# Fitting a minibinder to a uracil-DNA glycosylase-like protein

This site mixes oily side chains with charged ones and exposed backbone, so a binder must cover nonpolar surface without stranding polar groups. The target is a uracil-DNA glycosylase-like domain-containing protein from Alphaproteobacteria, and the binder has three helices and 67 residues. All structures and outcomes here are predicted, not measured.

Target sequence: MFAGYVGGSYRPGGIVLLAVNPGGGGDAYQQTAEDVVFYPLLKAFRDCAPEKAEALFGRINDEFASVLPRWNLWRILKPTLDAAGVGLDEVAYLNAVPYRTRENRVPKLHAKEAAWRMVTGPTLDALRPGLLIALGNKAGDVMTRLYNGSASTECVPRTNGDSYISDGAKSALKRIACLRSA

Starting binder: MSLIVKILFVISALYAAEKSPRSDDETIERMIKDIDDFFKRFGTDDEEGLKRYEEGKKEWRERRKKR

In silico complex, binder last:
């Protein structure tokens, strides 16, 4: 499960990673160790007084950064980001649709459009990325349909469980790694 | 980072952790309520972000009436 993340050193023109929606939507909607830590913090942020918001946001981002090394997806991306000279603290990660679905089904089109227009689109406009990287073809389809900003776009195809890197993914990762040298 | 980005990001993360799955329509309506309540309590320092959110909400309502 990966809710989202904005690195402490992220700047306009930076890299934003885009998944289709959060994982972990199995039948039982099992509570992971991350959910136990994050849900109370996220609820506290939702309910907080305005003067508490910056500190709680900082705690939430710190907790996300502490779990990222354990993700299979991060293991695939890290070599490419390292080669591009980009640290974890310089990127952001969003979901095109901000909620889990049963059995990880792709949300219906009308919901993807609504969530994008209300949440993800405005968030991207405020982040002002220079490069938007869709993680997988499902996220790539949403990006192609709905993103109308000025960032360069790339799509990195994914395999089941992120168990290996396809030829299409290798090609995209190579283009991404060359961004610093351009 | 603007307050609107923080609000939208945390709302997104909160629904990522939701234990009880709902239909897409129910989830969007609940999200709208939470975002509206948050703006009422906090206001905004990003009027353009609020405008984009309000426009998206209006379009969602109009399309839902037709469904």
């Amino acid at each position: 499960m990966f809710a989202g993340y904005v690195g402490g050193s992220y700047r306009p023109g930076g890299i934003v990673l885009l998944a289709v929606n959060p994982g972990g939507g199995g039948d039982a909607y099992q509570q992971t160790a991350e959910d136990v830590v994050f849900y109370p913090l996220l609820k506290a942020f939702r309910d907080c007084a305005p003067e508490k918001a910056e500190a709680l946001f900082g705690r939430i981002n710190d907790e996300f950064a502490s779990v990222l090394p354990r993700w299979n997806l991060w293991r695939i991306l890290k070599p490419t980001l390292d080669a591009a000279g980009v640290g974890l603290d310089e990127v952001a990660y969003l979901n095109a649709v901000p909620y889990r679905t049963r059995e990880n089904r792709v949300p219906k089109l009308h919901a993807k459009e609504a969530a994008w227009r209300m949440v993800t689109g405005p968030t991207l406009d405020a982040l002002r990325p220079g490069l938007l990287i869709a993680l997988g073809n499902k996220a790539g389809d949403v990006m192609t349909r709905l993103y109308n900003g000025s960032a360069s776009t790339e799509c990195v195809p994914r395999t089941n469980g992120d168990s290996y890197i396809s030829d299409g993914a290798k090609s995209a990762l190579k283009r991404i790694a060359c961004l610093r040298s351009a | 980072m603007s307050l609107i980005v923080k609000i939208l990001f945390v709302i997104s993360a909160l629904y990522a952790a939701e234990k009880s799955p709902r239909s897409d329509d129910e989830t969007i309506e609940r999200m709208i309520k939470d975002i509206d309540d948050f703006f009422k309590r906090f206001g905004t320092d990003d009027e353009e972000g609020l405008k984009r959110y309000e426009e998206g909400k209006k379009e969602w309502r109009e399309r839902r009436k037709k469904r």

Each variant is built on the running best and compared with it. Substitutions arrive together, so their individual effects are inferences. Residues belong to the binder unless identified as the target's.

## The target surface from Tyr99 to Arg117

Rate I7M/K19F/R63H: does it help, hurt or leave binding unchanged?

Result: It hurts predicted binding. Met7 and Phe19 only graze target Phe45 and Tyr29, as their predecessors do. In helix 3, His63 rests against target His110 but lacks Arg63's salt bridge to target Glu113, a plausible cost. The starting design remains the running best.

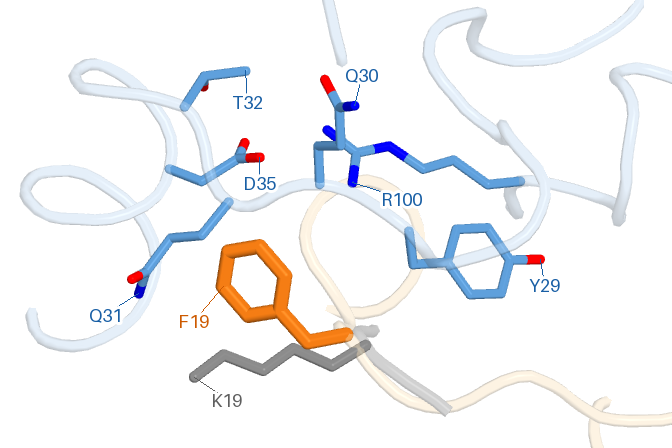
K19F near target Tyr29 and Arg100, with the old side chain gray, the new one orange and target residues blue. Throughout, dashed lines are the polar contacts of just the one model drawn; a bond that most other predictions lack is treated as absent in the text.

Say we engineer I28K/K57L/R67E into the binder. Gain, loss or no real change?

Result: A large predicted loss, with no reliable placement of the binder. In the running best, Ile28 of helix 2 covers target Ala114 and Ala115, Lys57 skims target Met118, and Arg67 meets target His110. Burying lysine's charge against the alanines could be costly, but there are no dependable new contacts to check.

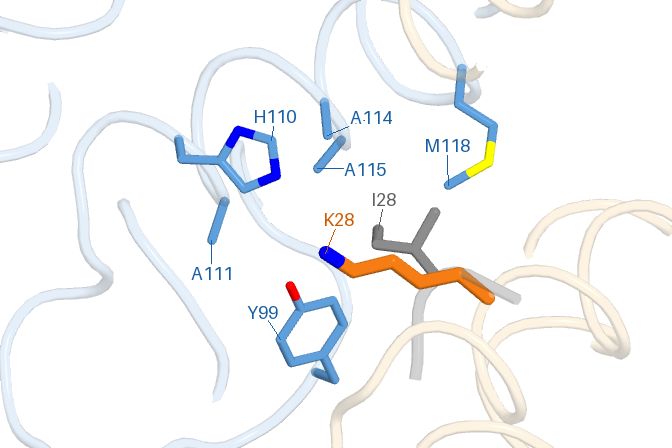
I28K beside target Tyr99, Ala114 and Ala115.

Does D24Q/R41Q improve binding?

Result: No, predicted binding is far worse. Gln24 keeps Asp24's hydrogen bond to the backbone of target Lys108, but loses the one to target Tyr99 and the salt bridge to target Arg105. Arg41 bonds to the backbone of target Arg46 and Cys48, whereas the shorter, neutral Gln41 finds no lasting partner. Both ends of helix 2 seem to lose their grip.

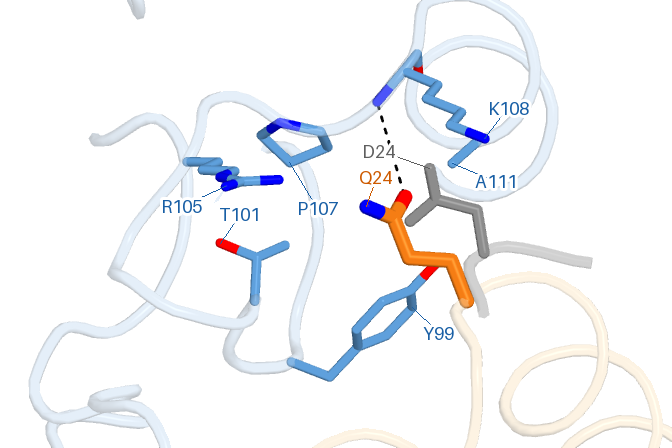
D24Q among target Tyr99, Arg105 and Lys108.

## Target Phe45 and the edges of the site

Is my colleague right that L14I/P21K/F42L binds more poorly than the running best?

Result: No, it is predicted to bind more strongly and becomes the running best. Phe42 contacts target Pro50, while Leu42 also reaches target Phe45, perhaps because a branched side chain fits better than a flat ring. In helix 1, Ile14 keeps target Leu42 and Arg46 but releases target Tyr39. Lys21 gives up proline's contact with target Tyr29.

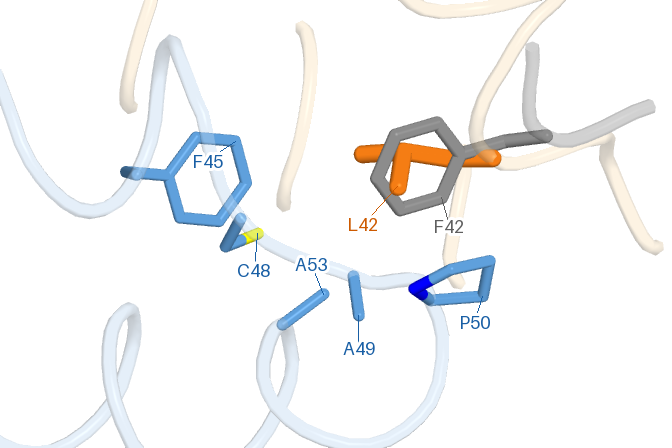
F42L beside target Phe45, Pro50 and Ala53.

Does S20A/F38L/G56A bring about stronger binding?

Result: No, modelled binding weakens. Unlike Ser20, Ala20 settles against the target loop from Arg100 to Arg102, and Ala56 firms up contact with target Arg117 and Met118. However, Leu38 retains target Arg46 while losing target Phe45. That missing aromatic contact may outweigh the additions.

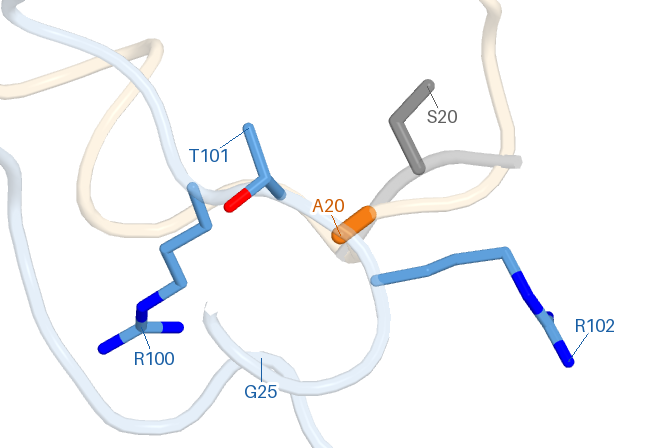
S20A beside target Arg100, Thr101 and Arg102.

Rate K6M/S20A: helpful, harmful or neutral?

Result: Harmful, by prediction. Met6 lies against target Glu54 and Phe57 but cannot form Lys6's salt bridge with that glutamate. Ala20 again meets target Arg100 and Thr101. The lost charge pair is one suspect, though S20A now appears in two weaker variants.

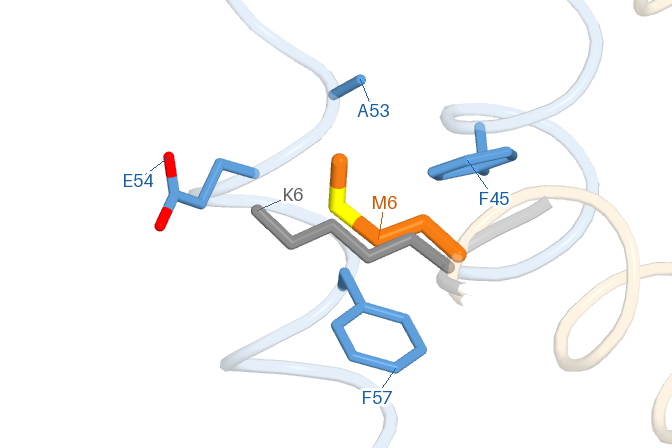
K6M near target Glu54 and Phe57.

Suppose we introduce I4F/R22Y. Gain, loss or no real change?

Result: A predicted gain, and this variant becomes the running best. Ile4 has no steady partner, but Phe4 reaches target Pro122, and aromatic rings often stack well on proline. Neither arginine nor tyrosine at loop position 22 holds the target. Ser20 also moves against target Arg100 and Thr101.

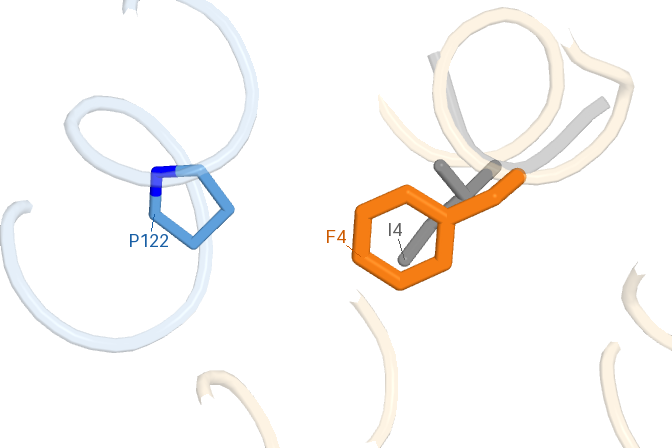
I4F beside target Pro122.

Does F38A/L42V improve binding?

Result: No, computed binding is much worse. Ala38 abandons target Phe45 and Arg46, while Val42 keeps target Pro50 but loses target Phe45 and Ala53. Shrinking both helix 2 side chains probably leaves this patch underfilled, even though Ile7 now contacts target Phe45.

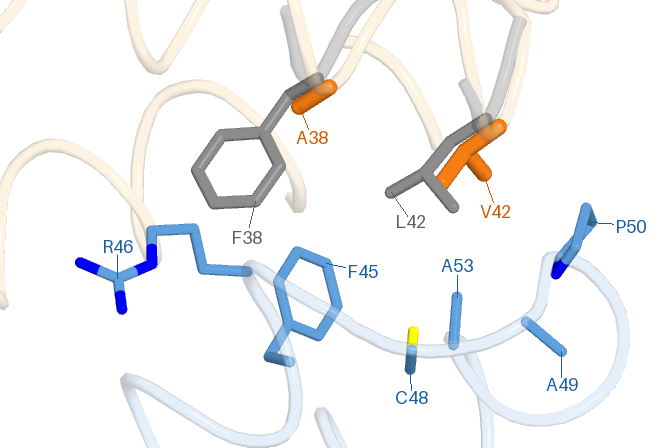
L42V and F38A near target Phe45, Arg46 and Pro50.

## Polar contacts and their neighbours

My colleague thinks V5I/D24Q/D34F binds more poorly than the running best. Is that so?

Result: Yes, the prediction is far weaker binding. Ile5 adds target Leu127 to valine's contact with target Ala126. Gln24 keeps both hydrogen bonds this time but slips off target Pro107. Phe34 leans on target Arg46, replacing Asp34's salt bridge. Removing two negative charges near basic target residues may explain the drop.

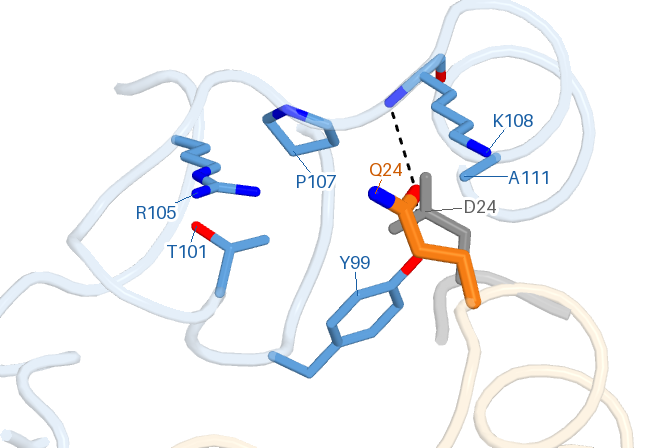
D24Q near target Tyr99, Pro107 and Lys108.

Does D34Y/R41D/W60V strengthen binding?

Result: No, predicted binding weakens greatly. Tyr34 forfeits the salt bridge to target Arg46. Asp41 cannot donate Arg41's hydrogen bonds to the backbone of target Phe45, Arg46 and Cys48. Val60 keeps target Ala114 and exchanges target His110 for Arg117 and Met118, which probably cannot repay the polar losses.

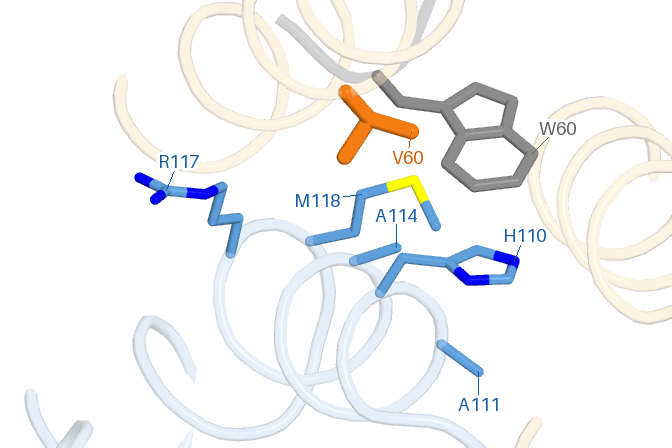
W60V among target His110, Ala114, Arg117 and Met118.

Rate M1L/Y15R/K21R: helps, hurts or neutral?

Result: It hurts, according to the prediction. Leu1 preserves methionine's contacts with target Val6 and Phe57, and Arg21 merely brushes target Arg102. Arg15 still lies on target Tyr99, as Tyr15 does, but brings positive charge close to target Arg46. Repulsion is a likely contributor.

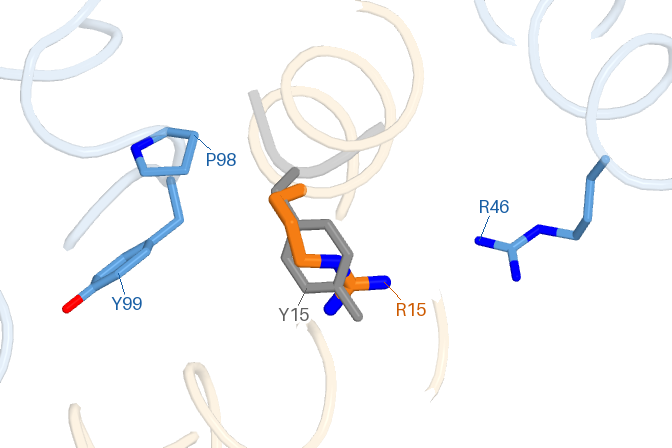
Y15R near target Arg46, Pro98 and Tyr99.

## Helix 1 and its surroundings

Say we make L3M/I35L. Gain, loss or no real change?

Result: No real change is predicted, so the running best stays. Met3 sits more firmly than Leu3 against target Ala53 and Glu54, while Lys6 loses its packing against that glutamate. Leu35, like Ile35, scarcely reaches target Val119. These marginal positions appear to tolerate similar nonpolar side chains.

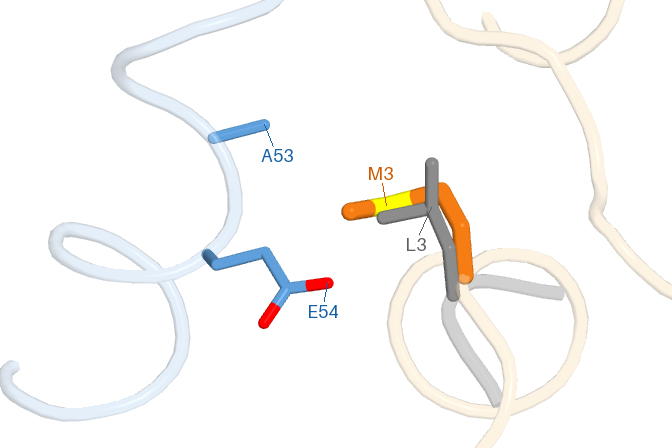
L3M beside target Ala53 and Glu54.

Does K6P/D24E/F38L improve binding?

Result: No, modelled binding is worse. Pro6 contacts target Phe45 and Phe57 but loses the salt bridge to target Glu54, and may distort helix 1. Glu24 preserves aspartate's hydrogen bonds and also reaches target Thr101. Leu38 again loses target Phe45, making positions 6 and 38 the likelier causes.

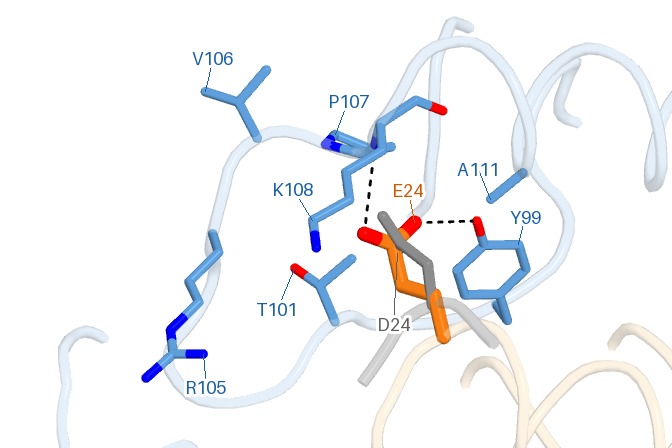
D24E among target Tyr99, Thr101 and Lys108.

Would you agree with my colleague that E18R/R63A binds more poorly?

Result: Yes, your colleague matches the prediction. Glu18 only skims target Arg100, whereas Arg18 puts another positive charge near target Arg46. Ala63 removes a like-charge pairing with target Arg117 but makes no contact itself. The new repulsion may outweigh that relief.

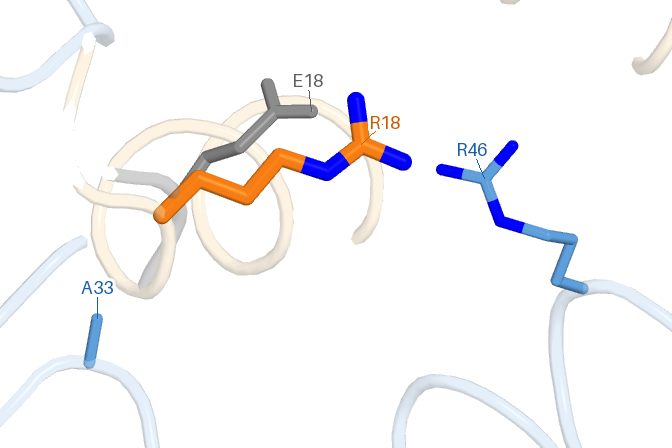
E18R near target Ala33 and Arg46.

Does A17P/W60F bring about stronger binding?

Result: No, expected binding weakens sharply. Pro17 still touches target Tyr39, but the backbone hydrogen bond at this position switches from that tyrosine to target Arg100. Proline lacks an amide hydrogen and may strain the end of helix 1. The smaller Phe60 keeps target Ala114 but loses target His110.

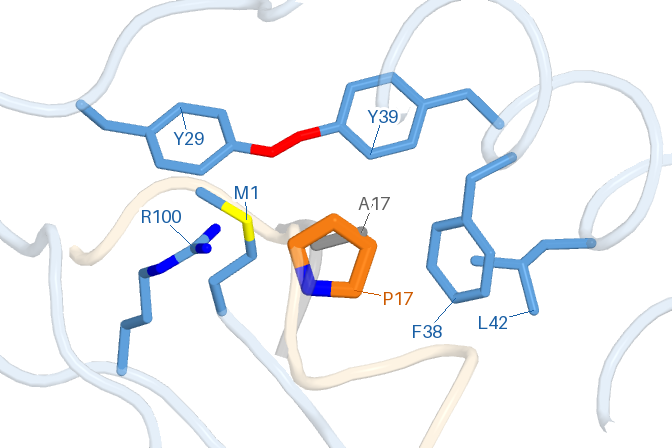
A17P near target Tyr39 and Arg100.

Rate K6R/F9P/S20D: helpful, harmful or neutral?

Result: Very harmful to predicted binding. Phe9 nestles among target Gly4, Tyr5, Val6, Phe57, Leu94 and Thr123. Of these, Pro9 keeps only Phe57, meeting target Phe45 and Ile60 instead. Arg6 loses the salt bridge to target Glu54, while Asp20 bonds to the backbone of target Arg102. A mid-helix proline probably both empties the pocket and bends the helix.

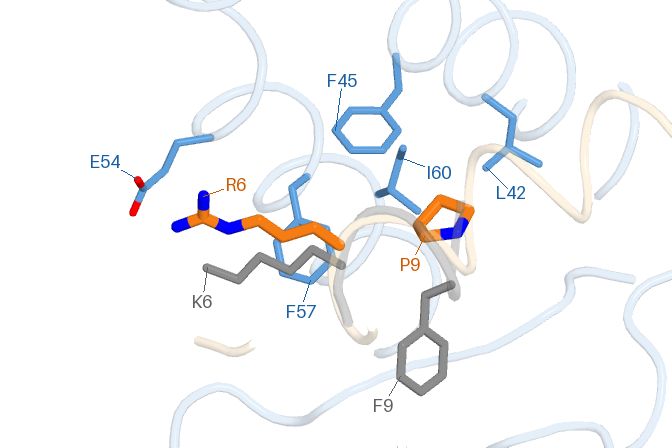
F9P and K6R near target Phe45, Glu54 and Phe57, with the old binder laid onto the new pose.

## What this target wants

The best design overall carries I4F/L14I/P21K/R22Y/F42L. It is predicted to bind far better than the starting design, with a confidently modelled interface.

Final binder: MSLFVKILFVISAIYAAEKSKYSDDETIERMIKDIDDFFKRLGTDDEEGLKRYEEGKKEWRERRKKR

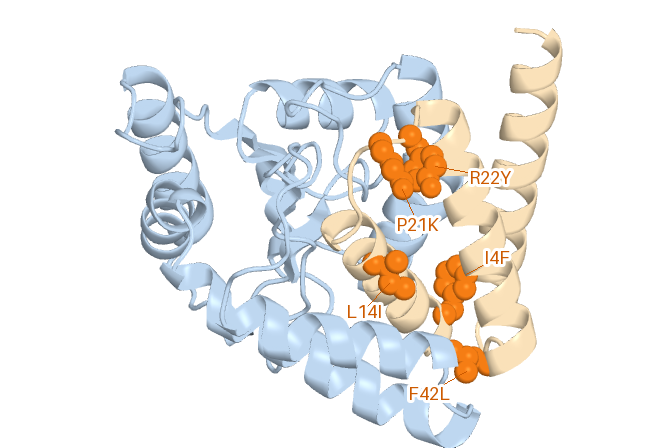
The final complex, with the target pale blue, the binder pale orange and side chains that differ from the start as orange spheres.

The predictions favor well-fitted nonpolar side chains: Phe9 in its pocket, Phe4 on target Pro122, Phe38 and Leu42 around target Phe45, Ile28 on target Ala114, and a large ring at position 60 spanning target His110 and Ala114.

Among polar contacts, they favor Lys6 opposite target Glu54, Asp34 opposite target Arg46, an acidic residue at 24 bonding to target Tyr99 and the Lys108 backbone, and Arg41 bonding to target backbone.

They argue against prolines in helix 1, added positive charge near target Arg46, and shrinking positions 38 and 42 together. Extra contacts alone are a poor guide, since several variants gain them and still have weaker predicted binding.